Side-chain replacements in a minibinder against a MerR family regulator

The target is a MerR family transcriptional regulator from Pseudomonadota.

Target sequence: MKIGTLARRSGLSAHTLRYYERIGLLPYADRDGSGQRDYDASILNWIEFLGRLKAANMPIREMLRYAELVEGGDRTFSQRREMLENQRERVKERLAELDACLRVLDRKIAFYSEAEERTGNDEPSNENTDAPTGTGT

Starting binder sequence: GLTAEDKRRIDRLLDILDRFVDAAKREPGSPEARALGARFEERRLEFQRSLKDPEDVADFERIMRVVGRRAARALARAAR

In silico complex, binder last:
């Protein structure tokens, strides 16, 4: 497929796709008879995978190392697995942090919802930027 | 993280690298190829020193390692 079709299907700009190619996140595309980039359809699965790693805050240097290992073929399976296991642990840590944050937000929202019911629609005039409702449990 | 401006600077740096590879394929060790290689190294170091975040420096260093290896492979293939 051509870069315009790849951009539409991947949700990335053509500029981003060329940049990824230039820095080594994508393999160099084959060229057709007119010299235009021509991508194999399997590239979409690769781009989707990279997008998930990026969304999980994997640093670009680690994504590049992973890409190099993929070029190394089957002999690098152990190294690739280990990298993904390490990333999985970082994702688990981030999920726990976000869950704790969500619980704090829920408790603070409930506090203000109850305060509004006691006083109608007028907000309390005290200025409490860090809700003193105590610790989440 | 690398900004949009950082990425544009990296693109311009890679333009110099591409010109170096093209020149070295035509005539290895030529004055043109040596000048382009020296220019690339100078601009690479200037850009690296401008990065304030250690994470950005680490990202840039990996990019340079990857693109450098690709350039070396391209030159080795052309020499066959």
């Amino acid at each position: 497929m051509k870069i315009g079709t790849l951009a539409r299907r991947s949700g990335l700009s053509a500029h981003t796709l060329r940049y990824y190619e230039r820095i080594g996140l994508l393999p160099y595309a084959d060229r057709d008879g007119s010299g235009q980039r021509d991508y194999d359809a399997s590239i979409l699965n690769w781009i989707e995978f990279l997008g998930r790693l990026k969304a999980a805050n994997m640093p670009i240097r680690e994504m590049l190392r992973y890409a190099e290992l993929v070029e190394g073929g089957d002999r690098t399976f152990s190294q690739r697995r280990e990298m993904l296991e390490n990333q999985r642990e970082r994702v688990k840590e981030r999920l726990a942090e976000l869950d704790a944050c969500l619980r704090v937000l829920d408790r603070k929202i409930a506090f203000y919802s109850e305060a509004e019911e006691r006083t109608g629609n007028d907000e309390p005039s005290n200025e409490n930027t860090d809700a003193p409702t105590g610790t989440g449990t | 993280g690398l900004t949009a401006e950082d990425k544009r600077r990296i693109d311009r740096l890679l333009d110099i690298l591409d010109r170096f590879v093209d020149a070295a394929k035509r005539e290895p060790g030529s004055p043109e190829a040596r000048a382009l290689g020296a220019r690339f190294e100078e601009r690479r170091l200037e850009f690296q020193r401008s990065l304030k975040d250690p994470e950005d420096v680490a990202d840039f260093e990996r990019i340079m390692r990857v693109v450098g290896r690709r350039a070396a492979r391209a030159l080795a293939r052309a020499a066959r």

All structures and binding effects described here are computed predictions, and none has been measured.

The first step is R70M, and the design ranks far lower than the starting binder, our initial baseline. Arg70, in the binder's third helix, hydrogen bonds to the backbone of the target's Glu21 and Leu26 and rests against its Tyr28. Methionine's side chain cannot donate those bonds, which probably explains the drop, although this variant cannot be placed reliably on the target. Arg70 stays.

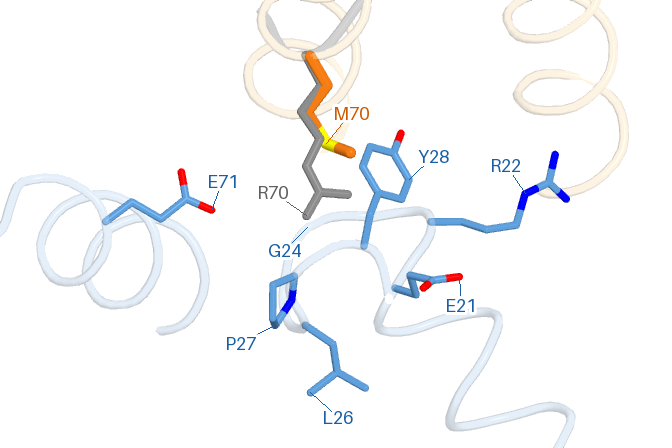
R70M laid onto the earlier design's pose, with the old side chain gray, the new one orange and target residues, including Glu21, Leu26 and Tyr28, blue. Here and below, any dashes link polar atoms that lie close in one sampled model; a bond that most other predictions lack is treated as absent in the text.

With D11E, in the binder's first helix, predicted affinity rises. Asp11 makes a salt bridge and a backbone hydrogen bond with target Arg22, whereas Glu11 hydrogen bonds to target His15 and lies against target Tyr19. The extra methylene seems to let the acid reach a better partner. The gain comes even though binder Ile10 loses its packing against Tyr19 and binder Leu14 its backbone hydrogen bond to Arg22. D11E joins the baseline.

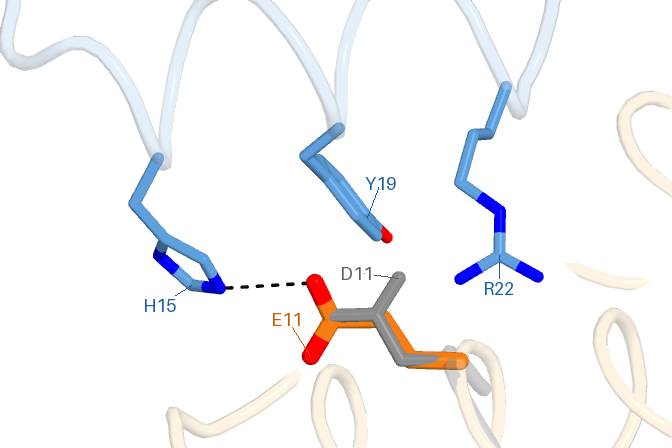
D11E with target His15, Tyr19 and Arg22.

E55D, in the third helix, leaves the ranking about the same. Both acids form a salt bridge with target Arg61, and aspartate adds a backbone hydrogen bond to it without evident benefit. Either length apparently serves, and the baseline keeps Glu55.

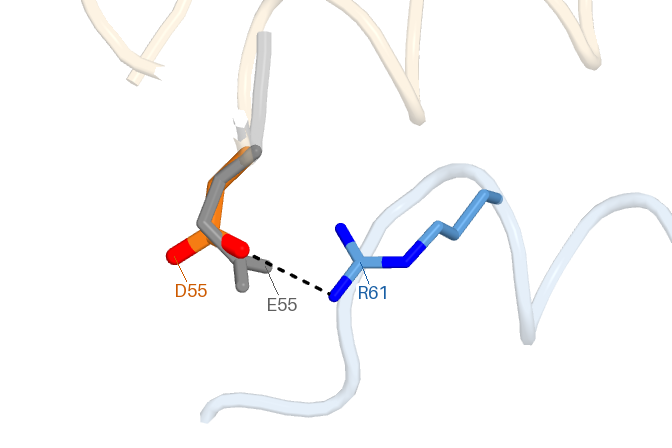
E55D beside target Arg61.

The next replacement, R62M, ranks higher. Binder Arg62, also in the third helix, lies against the target's Arg61, Leu64 and Arg65. It forms a salt bridge with target Glu68, but also puts positive charge close to Arg65. Methionine keeps the packing and carries no charge, so relief from repulsion plausibly outweighs the lost salt bridge. The baseline now carries D11E and R62M.

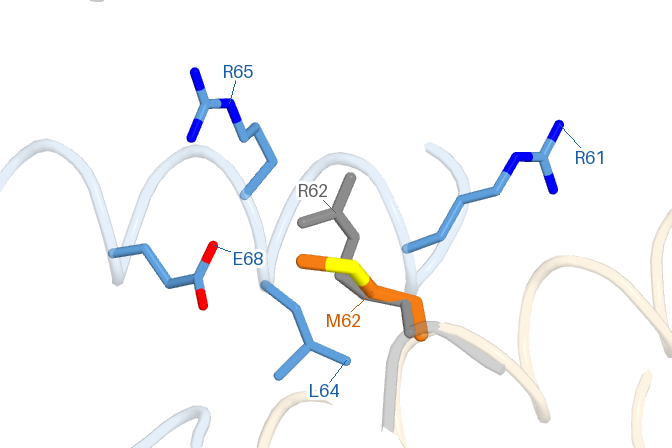
R62M among target Arg61, Leu64, Arg65 and Glu68.

Predicted affinity falls sharply with R70P. Arginine's hydrogen bonds to the target backbone and its contact with target Tyr28 disappear, and proline finds no consistent partner. Proline also lacks a backbone NH, so it may disturb the binder's helix. The replacement is dropped.

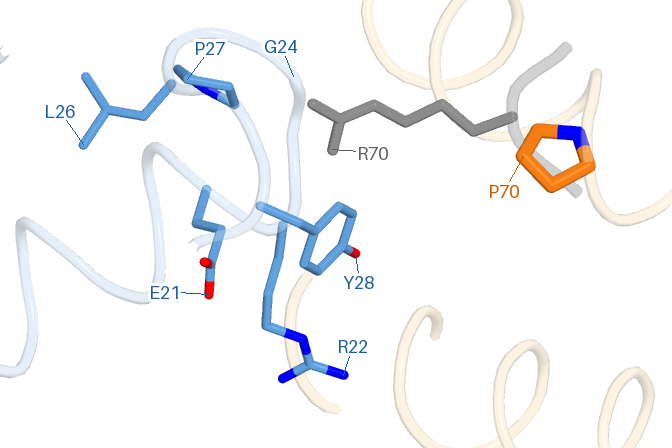
R70P near target Glu21, Leu26 and Tyr28.

R70W ranks lower than the baseline. Tryptophan only grazes target Tyr28 and makes none of arginine's backbone hydrogen bonds, while binder Val67 loses contact with target Ile23. A bulky ring appears to be a poor substitute for a long, flexible hydrogen bond donor, and Arg70 remains.

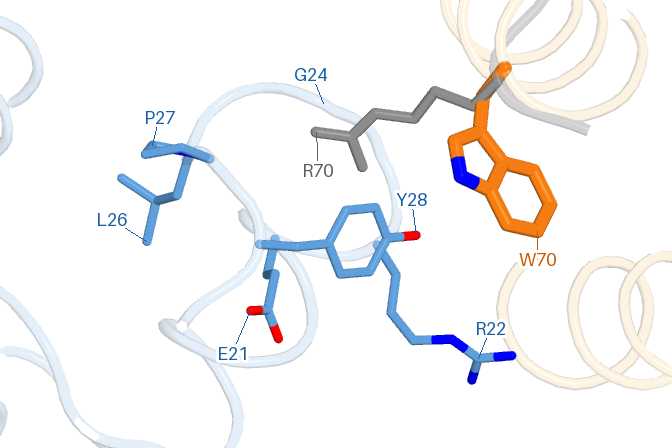
R70W with target Glu21, Leu26 and Tyr28.

Back in the first helix, E11Y ranks far lower. In the current baseline, Glu11 hydrogen bonds to target His15 and nestles against both that residue and target Tyr19. Tyrosine touches the target's Tyr19 and Arg22 but leaves His15 behind, a loss that the new packing apparently cannot repay. Glu11 is kept.

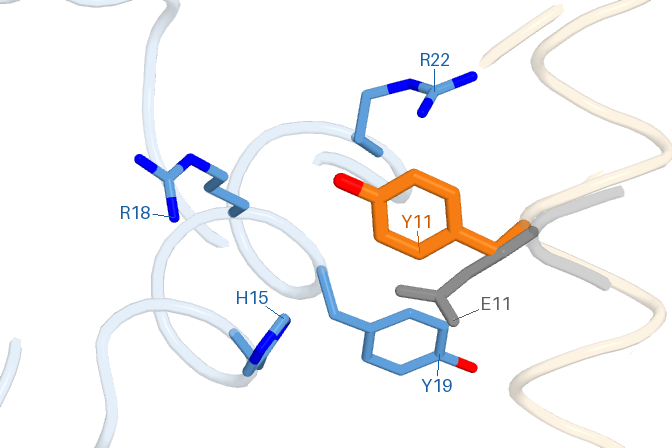
E11Y with target His15, Arg18, Tyr19 and Arg22.

With E11K, predicted affinity falls. Lysine still leans on target Tyr19, but the contacts with target His15 are gone. It also reverses the charge near target Arg22, which may add to the cost. The baseline is unchanged.

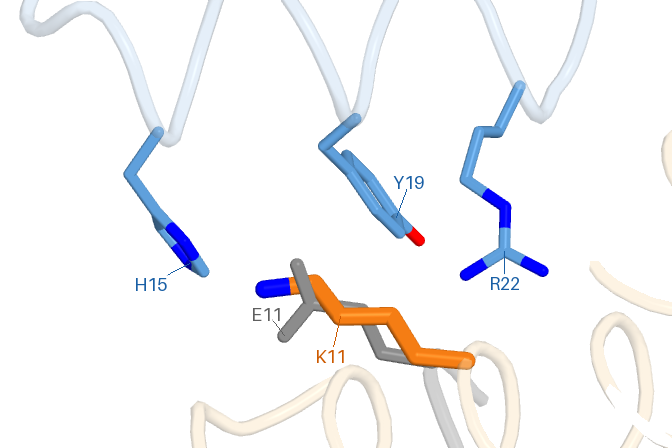
E11K near target His15, Tyr19 and Arg22.

L14I makes little difference to predicted affinity. Leucine and isoleucine both sit against target Arg22 from the binder's first helix, suggesting that a shift in branching is tolerated when size and hydrophobic character are preserved. Leu14 stays.

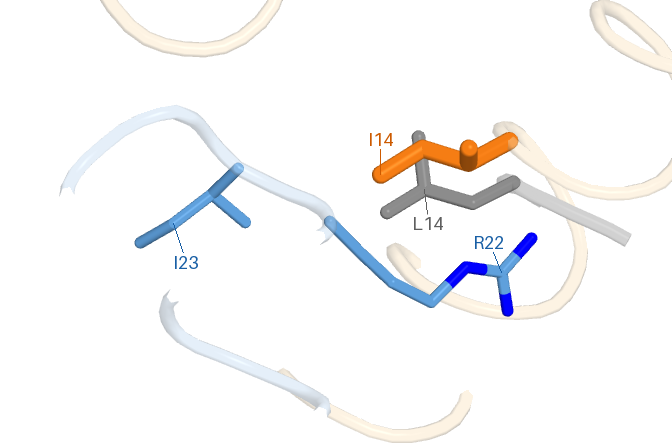
L14I beside target Arg22 and Ile23.

At the same position, L14Y ranks far lower. Tyrosine keeps the contact with target Arg22 and adds a hydrogen bond to target Tyr28, while binder Arg70 picks up a contact with target Gly24. However, binder Asp18 loses its salt bridge to Arg22. The larger ring may disrupt that pairing, at a cost greater than the new contacts are worth. It is not carried forward.

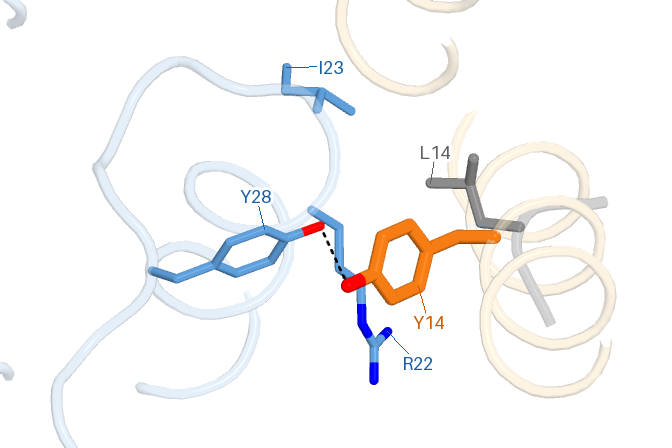
L14Y with target Arg22, Ile23 and Tyr28.

A58P, in the third helix, ranks about level with the baseline. Proline touches target Arg61 just as alanine does. Position 58 lies early in its helix, where proline is often easier to accommodate, which may explain the tolerance. Ala58 is retained.

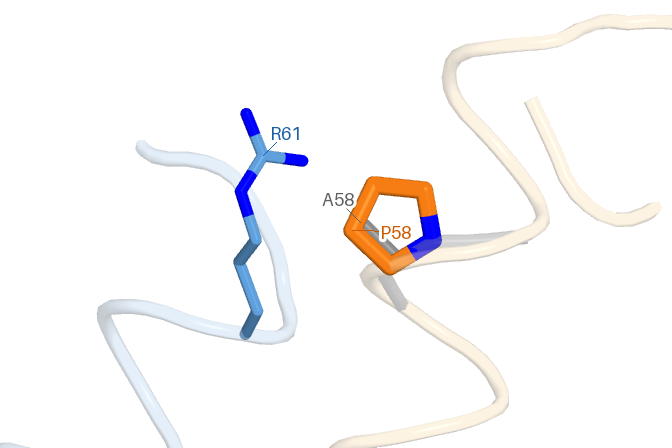
A58P beside target Arg61.

The following step is A58Y, and predicted affinity falls. Tyrosine, like alanine, rests against target Arg61, so the contacts do not explain the difference. The baseline keeps alanine.

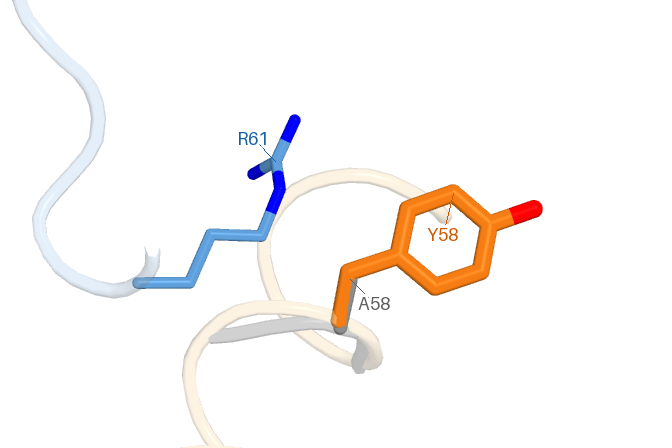
A58Y next to target Arg61.

After I10V, in the first helix, predicted affinity holds roughly steady. Ile10 only brushes target Tyr19 in the baseline, while valine settles against it. The added contact brings no clear advantage, and Ile10 stays.

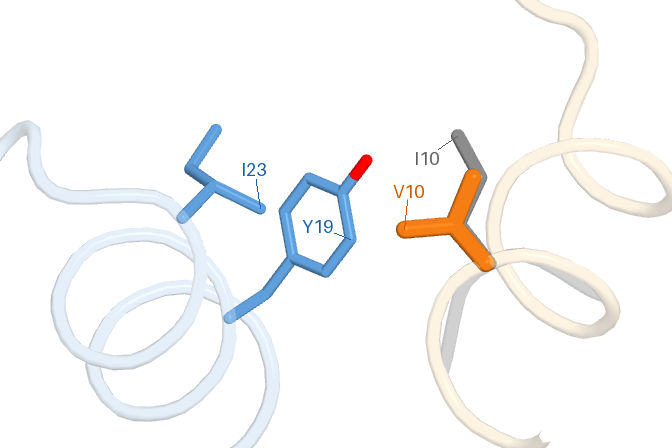
I10V with target Tyr19 and Ile23.

E11R ranks far below the baseline. Arginine keeps glutamate's contact with target Tyr19 but loses both the hydrogen bond and the packing with target His15. Tyrosine and lysine share that loss, which suggests that engaging His15 is much of what makes Glu11 useful. Glutamate remains in place.

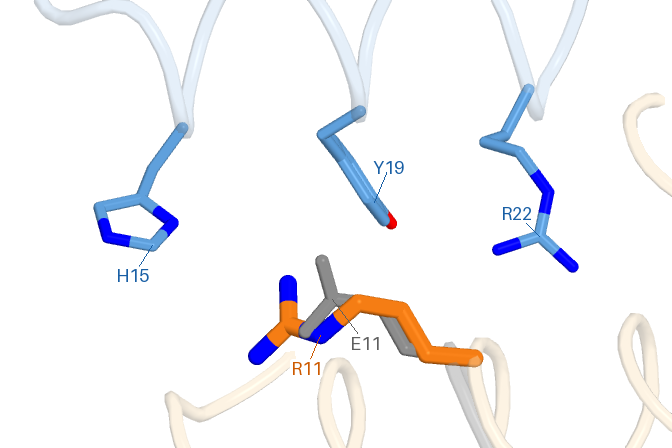
E11R among target His15, Tyr19 and Arg22.

With K7F, in the first helix, predicted affinity falls steeply. Binder Lys7 lies against target Tyr19, with its charge close to that of target Lys54. Phenylalanine keeps the Tyr19 contact and removes the like-charge pairing, so the contacts offer no explanation for the drop. Lys7 is kept.

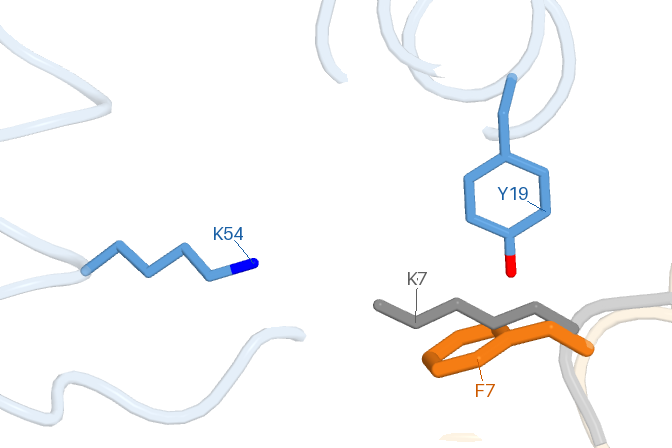
K7F with target Tyr19 and Lys54.

A58E ranks about the same as the baseline. Glutamate preserves alanine's contact with target Arg61 and adds a salt bridge to it. That arginine already pairs with binder Glu55 and Asp59, so another acid may have little to offer. The replacement is not adopted.

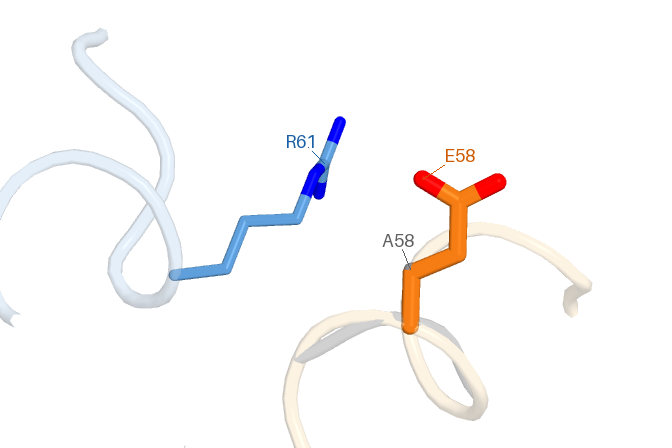
A58E alongside target Arg61.

The best design overall carries D11E and R62M. It ranks far higher than the starting binder, and its interface is predicted with confidence.

Final binder sequence: GLTAEDKRRIERLLDILDRFVDAAKREPGSPEARALGARFEERRLEFQRSLKDPEDVADFEMIMRVVGRRAARALARAAR

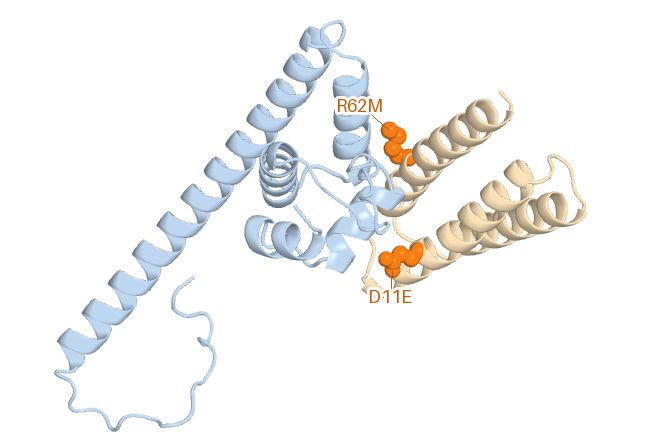
The whole final complex, with the target pale blue, the binder pale orange and the side chains changed by D11E and R62M as orange spheres.

On the binder's first helix, the predictions favor glutamate at position 11, long enough to hydrogen bond to target His15 while lying against target Tyr19. Position 14 suits an aliphatic residue, leucine or isoleucine, against target Arg22, which also forms salt bridges with binder Asp15 and Asp18. Lysine is preferred to phenylalanine at position 7, and either isoleucine or valine serves at 10.

On the third helix, they favor arginine at 70 to bond with the target backbone at Glu21 and Leu26, and an uncharged, flexible methionine at 62 against target Arg61, Leu64 and Arg65. Either acid works at 55, and 58 accepts alanine, proline or glutamate. The modelled interface also places binder Ile63, Val66 and Val67 over the hydrophobic patch formed by target Ile23 and Leu64, and pairs binder Asp59, Arg69 and Arg73 with target Arg61, Glu68 and Glu71, respectively. Those positions, like 15 and 18, are untested by replacement.

The predictions disfavor methionine, proline or tryptophan at binder position 70, positive charge at 11, and the aromatic rings tried at 7, 11, 14 and 58. They favor keeping the specific polar contacts of Glu11 and Arg70, with aliphatic packing and acidic partners around the target's arginines.